User: The target is a metal-sensing transcriptional repressor from Alphaproteobacteria: MDNGELADRFRRIEQQIGEIRERVQSGHSKADILVAVHAAREVLALFGSDVIGDGITEELATTAASEDPNTRSQRLEALLDLLPYVAF

The starting binder is a nanobody: QVKLQQSGGGLVQPGGSLRLSCAASESIFRIPMMGWYRQAPGNQRELVATILSNGGTIYADSVKGRFTISRDNAKNTVYLQMNNLEPGDTAVYYCNLLLVEASGGVPEYWGQGTQVTVSS

Predicted complex (target, then binder):
């Protein structure tokens, strides 16, 4: 992610924290507040998944260019073992 | 633009049952949060039940054990089974959809509303 994308992502995260604050301050039910908390959690998880995805993409490109086949194979296996946790 | 189409509702006696449906007009690639809010005259709109994007459910305390929310992901449709209805459940029920987009935006969509009346 470039600096502009990063700034946008933080702005949207801050918007979701603000949604939680507003519901608390406006006396919304605990259930309704928890809906806002879940939305914020999803936005944070999306950011985390993008950070992980960028790292995997860079490592795959570096691994494909690697001079050492054994190191490349080990890195690829380790990255592939993480795919079930990233692909939600 | 997602459109929500509600169906179900109407007049029922205390102790009776109704089932509400809400269908999203288009396929949604990311799984949304969907559920119902209700508003009785003179009251604020309040959460009734929601299915979260991860499949978890949240219920208002007043409906726990009587209402069951479920979702058909293939049809982008959410259902509210309302059992053992009470006069206090009388309200307009609004379907709600919250979607976390890839950009990190969280647009919110509302159905048109459907009247549920519990009266003897």
């Amino acid at each position: 992610m470039d600096n502009g994308e990063l700034a946008d992502r933080f702005r949207r995260i801050e918007q979701q924290i603000g949604e939680i604050r507003e519901r608390v301050q406006s006396g919304h039910s605990k259930a309704d507040i928890l809906v806002a908390v879940h939305a914020a959690r999803e936005v944070l998880a999306l950011f985390g998944s993008d950070v992980i995805g960028d790292g995997i993409t860079e490592e795959l490109a570096t691994t494909a260019a690697s001079e050492d086949p054994n190191t490349r194979s080990q890195r690829l296996e380790a990255l592939l073992d993480l795919l079930p946790y990233v692909a939600f | 633009q997602v459109k929500l189409q509600q169906s179900g509702g109407g007049l029922v006696q205390p102790g009776g049952s109704l089932r509400l449906s809400c269908a999203a007009s288009e396929s949604i690639f990311r799984i949304p949060m969907m559920g119902w809010y209700r508003q009785a005259p003179g009251n604020q709109r309040e959460l009734v039940a929601t299915i979260l994007s991860n499949g978890g459910t949240i219920y208002a305390d007043s409906v726990k054990g009587r209402f069951t929310i479920s979702r058909d992901n293939a049809k982008n449709t959410v259902y509210l089974q309302m059992n053992n209805l009470e006069p206090g459940d009388t309200a307009v029920y609004y379907c709600n959809l919250l979607l976390v987009e890839a950009s990190g935006g969280v647009p919110e969509y509302w159905g048109q509303g459907t009247q549920v009346t519990v009266s003897s």

How does it sit?

Reply: It lies against the target's helices. Framework Y37 hydrogen-bonds to target D32, and L47 rests on target A31 and D32. In CDR1, M33 meets target H38 and A39. CDR2 covers target A31, L34, V35 and H38, with S53 hydrogen-bonding to target H38 and E42. CDR3 reaches target R12, Q16, E42 and V43.

Numbering is sequential along each chain, with no antibody scheme, and residues are the binder's unless marked as the target's. Every structure and binding effect here is computed rather than measured.

User: Taking this as the template, what about L52->F + L98->K + V100->G + A102->P? L52 rests on target H38 and V100 on target E42 and V43. L98 grazes target V35, and A102 target R9 and L46.

Reply: This candidate is predicted to bind far worse. It has no reliable placement, so contacts cannot show which mutation is responsible.

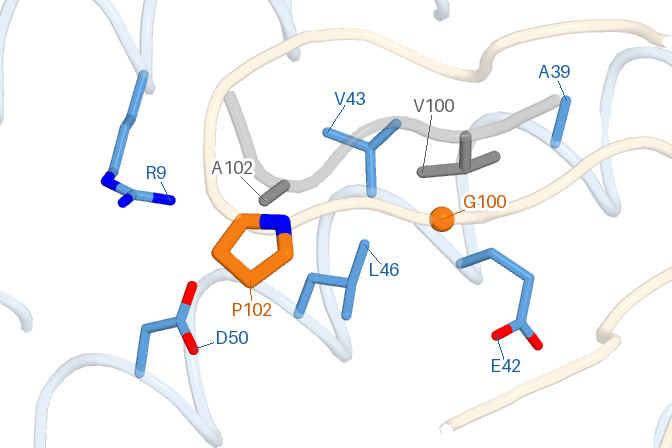
V100->G + A102->P near target E42, V43 and L46, with old side chains gray, new ones orange and target residues blue. In every panel, a dashed line is a polar contact in that particular model; the description keeps to bonds found in a majority of the models.

User: And G105->D, where the glycine just brushes target R12?

Reply: Predicted binding is about the same, so the template stays. The aspartate forms a salt bridge with target R12, perhaps gaining only enough to pay for shedding water.

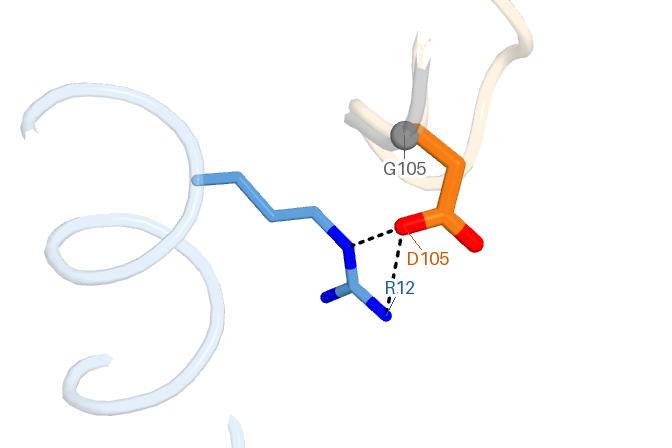
G105->D beside target R12.

User: What about I58->L + Y59->Q + V100->D + A102->L? I58 contacts target A31 and L34, and V100 target E42 and V43. Y59 skims target A31, and A102 target R9 and L46.

Reply: These are expected to hurt badly, and no dependable pose emerges. D100 might repel target E42, though its effect is not isolated.

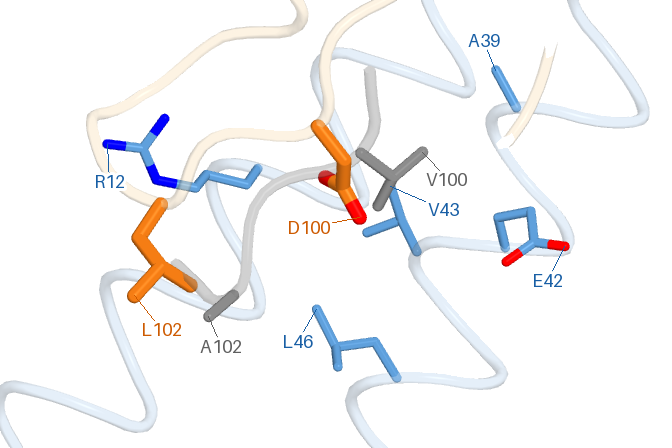
V100->D + A102->L, overlaid on the earlier pose, near target E42, V43 and L46.

User: How does L52->P + V106->Y fare? The old residues lie against target H38 and Q16, respectively.

Reply: Predicted binding falls sharply, with the placement uncertain. Proline may distort CDR2, or tyrosine may be too bulky.

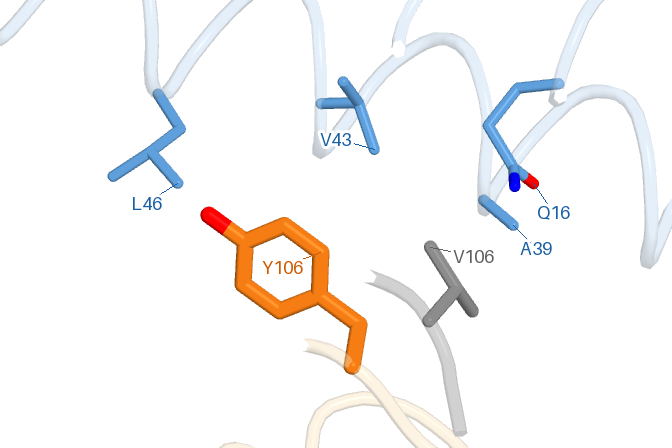
V106->Y, overlaid on the earlier pose, near target Q16 and V43.

User: G104 lightly touches target R9, R12, V43 and L46. What does G104->P do?

Reply: It is expected to hurt. There is no trustworthy pose, but this turn may need glycine's small size or backbone freedom.

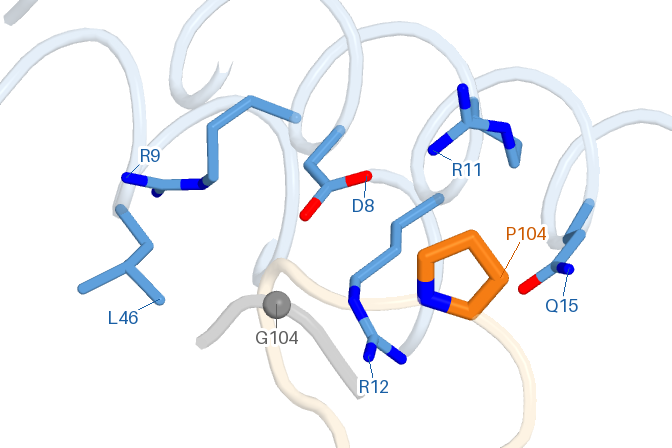
G104->P, overlaid on the earlier pose, near target R9, R12 and L46.

User: And S103->D + G105->A? S103 has a backbone hydrogen bond with target R12, which G105 grazes.

Reply: This pair is predicted to bind better and becomes the template. D103 forms a salt bridge with target R12, while A105 nestles against that arginine. Charge pairing and nonpolar contact may both contribute.

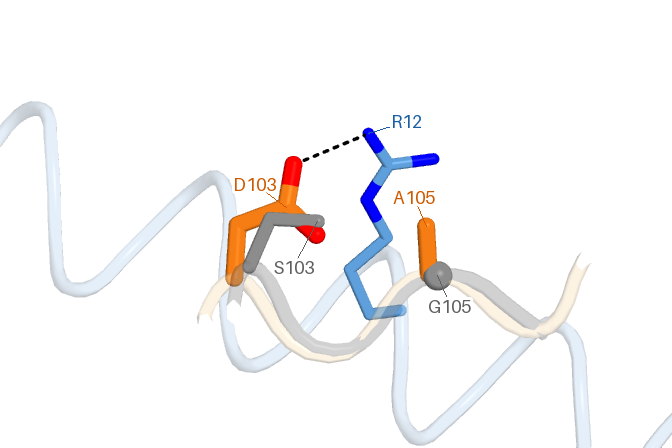
S103->D + G105->A beside target R12.

User: What about L52->S + D103->Y, replacing residues that contact target H38 and pair with target R12?

Reply: The candidate is predicted to bind much worse and finds no convincing pose. Losing both a hydrophobic side chain and an acid plausibly weakens separate parts of the interface.

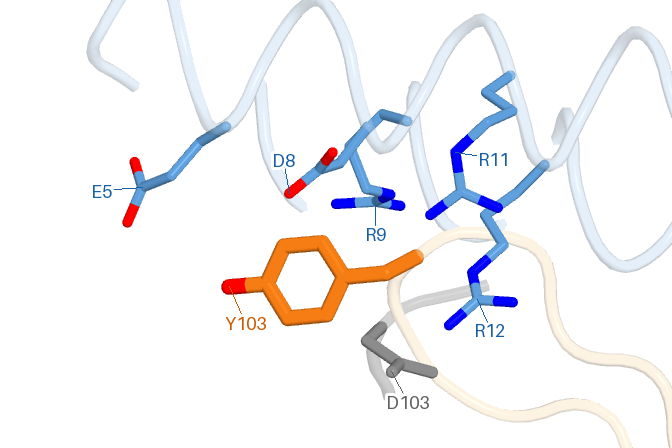
D103->Y, overlaid on the earlier pose, near target R9 and R12.

User: And S53->K + D103->Y? S53 hydrogen-bonds to target H38 and E42, and D103 pairs with target R12.

Reply: Together they are expected to hurt greatly. K53 makes a salt bridge with target E42, which P32 now touches, but Y103 has only a backbone hydrogen bond with target R12, and Y37 loses target D32. The new charge pair apparently cannot compensate.

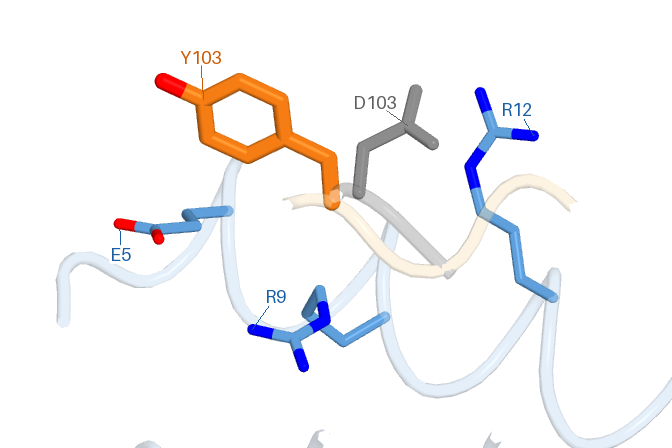
D103->Y near target E5, R9 and R12.

User: How about R30->F + S53->L + N54->S + I58->T? R30 skims target L46, and N54 target H38. S53 bonds to target H38 and E42, and I58 sits by target A31.

Reply: Much worse binding is predicted, without a credible pose. Leucine lacks serine's hydrogen-bonding hydroxyl, which is one possible cause.

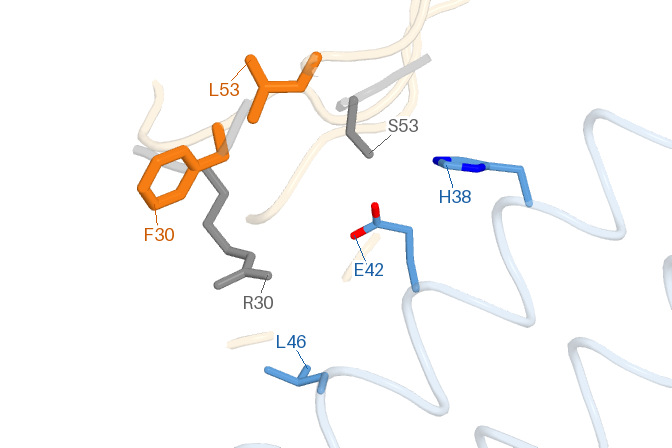
R30->F + S53->L, overlaid on the earlier pose, near target H38, E42 and L46.

User: What does L52->N do alone, where leucine leans on target H38?

Reply: It is expected to hurt severely. Asparagine still touches target H38, but S53 loses its hydrogen bond to target E42, and Y37 its packing against target D32. Leucine's shape and nonpolar surface may seat the wider interface.

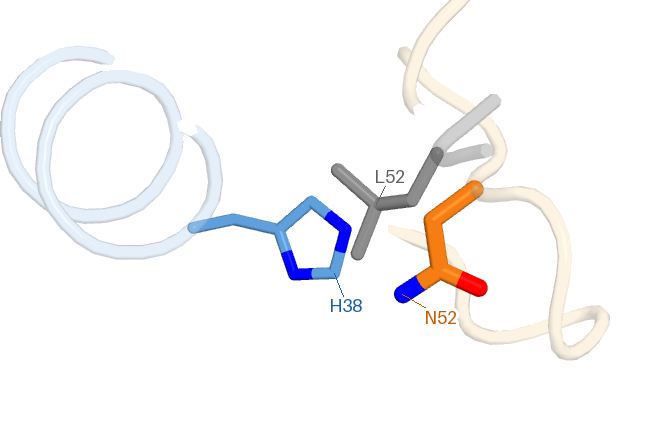
L52->N beside target H38.

User: And R30->N, where arginine only brushes target L46?

Reply: This is predicted to bind worse. N30 has no lasting target contact, and packing is lost between Y37 and target D32 and between V100 and target E42. The effect may be indirect, through loop shape.

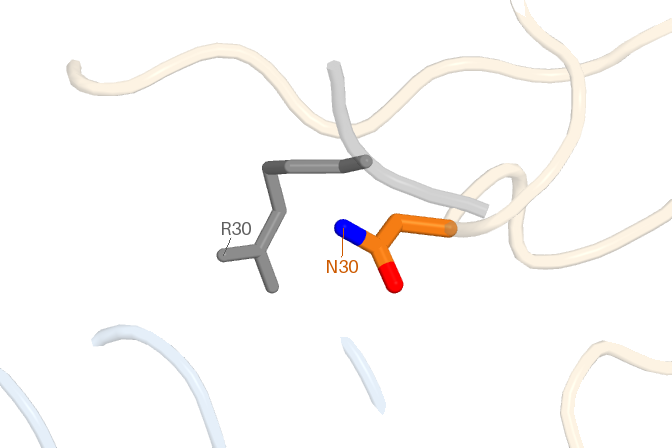
R30->N, with the old binder overlaid on the new pose and no target residue close enough to draw.

User: What about R30->F + T50->S + L52->I + G104->F? T50 contacts target V35, and L52 target H38. R30 grazes target L46, and G104 target R9, R12, V43 and L46.

Reply: Predicted binding is far worse, and the pose is unresolved. Phenylalanine may crowd the turn at 104, though any of the mutations could contribute.

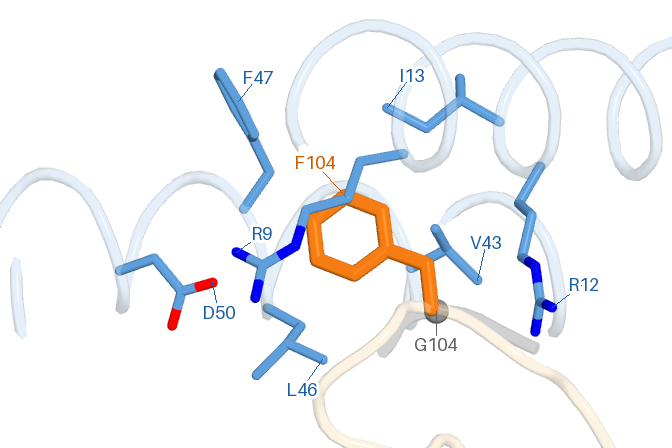
G104->F near target R9, R12, V43 and L46.

User: And R30->G, at that same light contact with target L46?

Reply: It is expected to help and joins the template. G30 makes no persistent contact, while S53 gains packing against target E42 and V100 loses target V43. Contacts do not explain why glycine and asparagine differ, but glycine may let CDR1 relax.

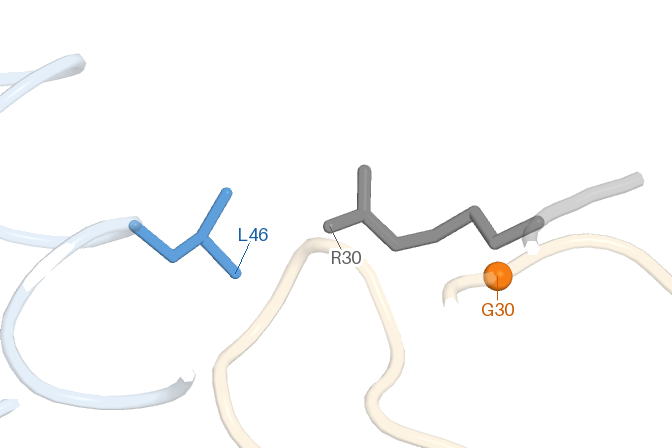
R30->G near target L46.

User: How does I31->L + L98->W + V100->R + E101->H fare? V100 rests on target E42, while I31, L98 and E101 skim target E42, V35 and L46, respectively.

Reply: It is predicted to bind worse. W98 covers target V35 and A39, and R100 pairs with target E42 and touches target L46. However, S53 loses its hydrogen bond to target H38 and packing against target E42, and Y37 loosens on target D32. Added bulk may unsettle existing contacts.

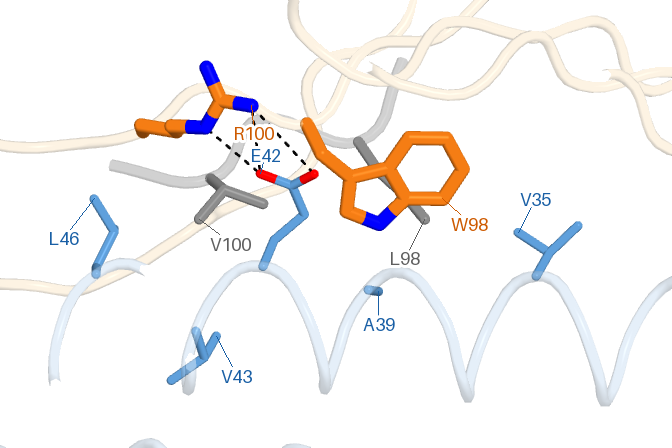
V100->R + L98->W near target V35, A39, E42 and L46.

User: And P32->I + I58->L + V100->L + A102->R? P32 has no stable contact, I58 meets target A31, V100 meets target E42, and A102 grazes target R9, L46 and D50.

Reply: Better binding is predicted, making this the template. I32 has a backbone hydrogen bond with target H38 and lies against target A39 and E42. L58 meets target L34, L100 spans target E42, V43 and L46, and R102 forms a salt bridge with target D50. M33 loses target H38 and A39, and T50 loses target V35. The new hydrophobic contacts and charge pairing probably outweigh those losses, though no single mutation can take the credit.

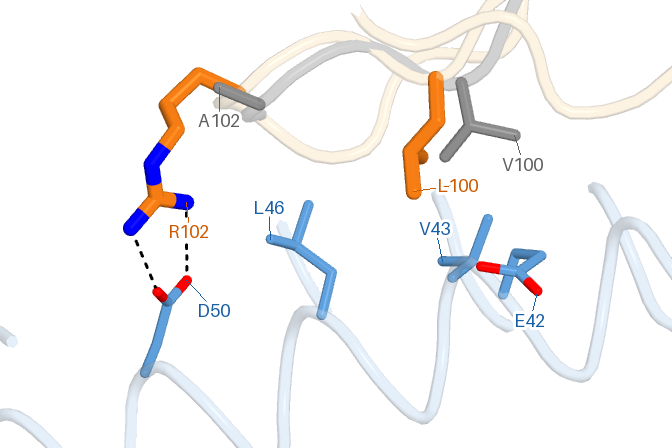
V100->L + A102->R near target E42, V43, L46 and D50.

User: What about L52->W + G104->A? L52 rests on target H38, and G104 brushes target R9, R12, V43 and L46.

Reply: The pair is expected to hurt greatly. W52 contacts target L34 and H38, and A104 target R9 and R12, but S53's hydrogen bond and N54's packing with target H38 disappear, as does Y37's packing with target D32. Either larger side chain may wedge the surfaces apart.

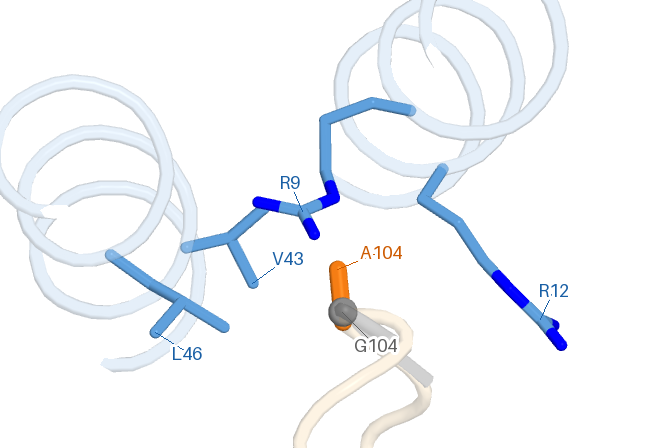
G104->A near target R9, R12, V43 and L46.

User: And L98->K, where leucine lightly touches target V35 and A39?

Reply: Predicted binding is essentially unchanged, and the template stays. Lysine lands near the similarly positive target R23, while L58 gains contact with target V35, possibly offsetting any repulsion.

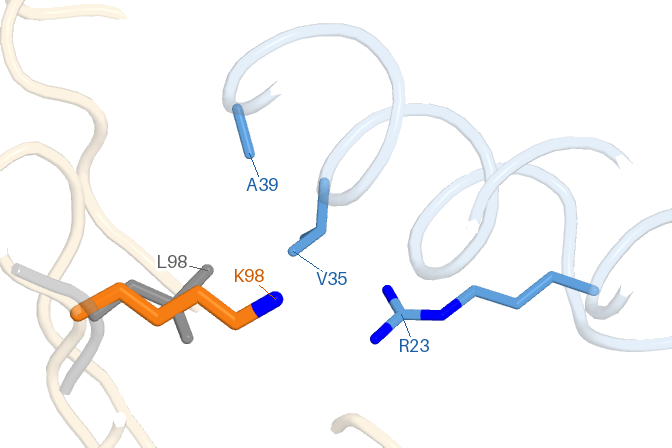
L98->K near target R23, V35 and A39.

User: Which design is best overall?

Reply: The one carrying R30->G + P32->I + I58->L + V100->L + A102->R + S103->D + G105->A is predicted to bind far better than the start, with moderate confidence in its interface: QVKLQQSGGGLVQPGGSLRLSCAASESIFGIIMMGWYRQAPGNQRELVATILSNGGTLYADSVKGRFTISRDNAKNTVYLQMNNLEPGDTAVYYCNLLLLERDGAVPEYWGQGTQVTVSS

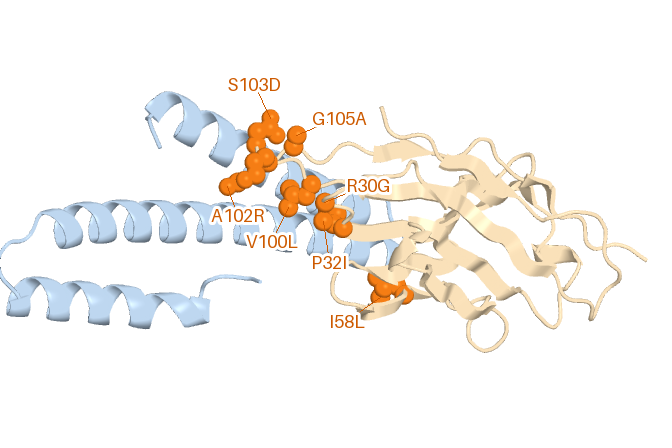
The final complex, with the target pale blue, the binder pale orange and side chains that differ from the start as orange spheres.

User: What does this target want from a binder?

Reply: The predictions favor medium-sized hydrophobic side chains along its helices: I32 at target A39, L52 at target H38, L58 at target L34, and L100 at target V43 and L46. They favor keeping hydrogen bonds from Y37 to target D32 and from S53 to target H38 and E42, with glycine at 30. In CDR3, they favor an acid at 103 and alanine at 105 for target R12, and a base at 102 for target D50, although these, like I32, L58 and L100, are supported only in combination.

They argue against replacing L52 or enlarging G104, with direct evidence for L52->N and G104->P. An added salt bridge or bulky contact does not ensure better predicted binding, especially when Y37 or S53 loses its hold.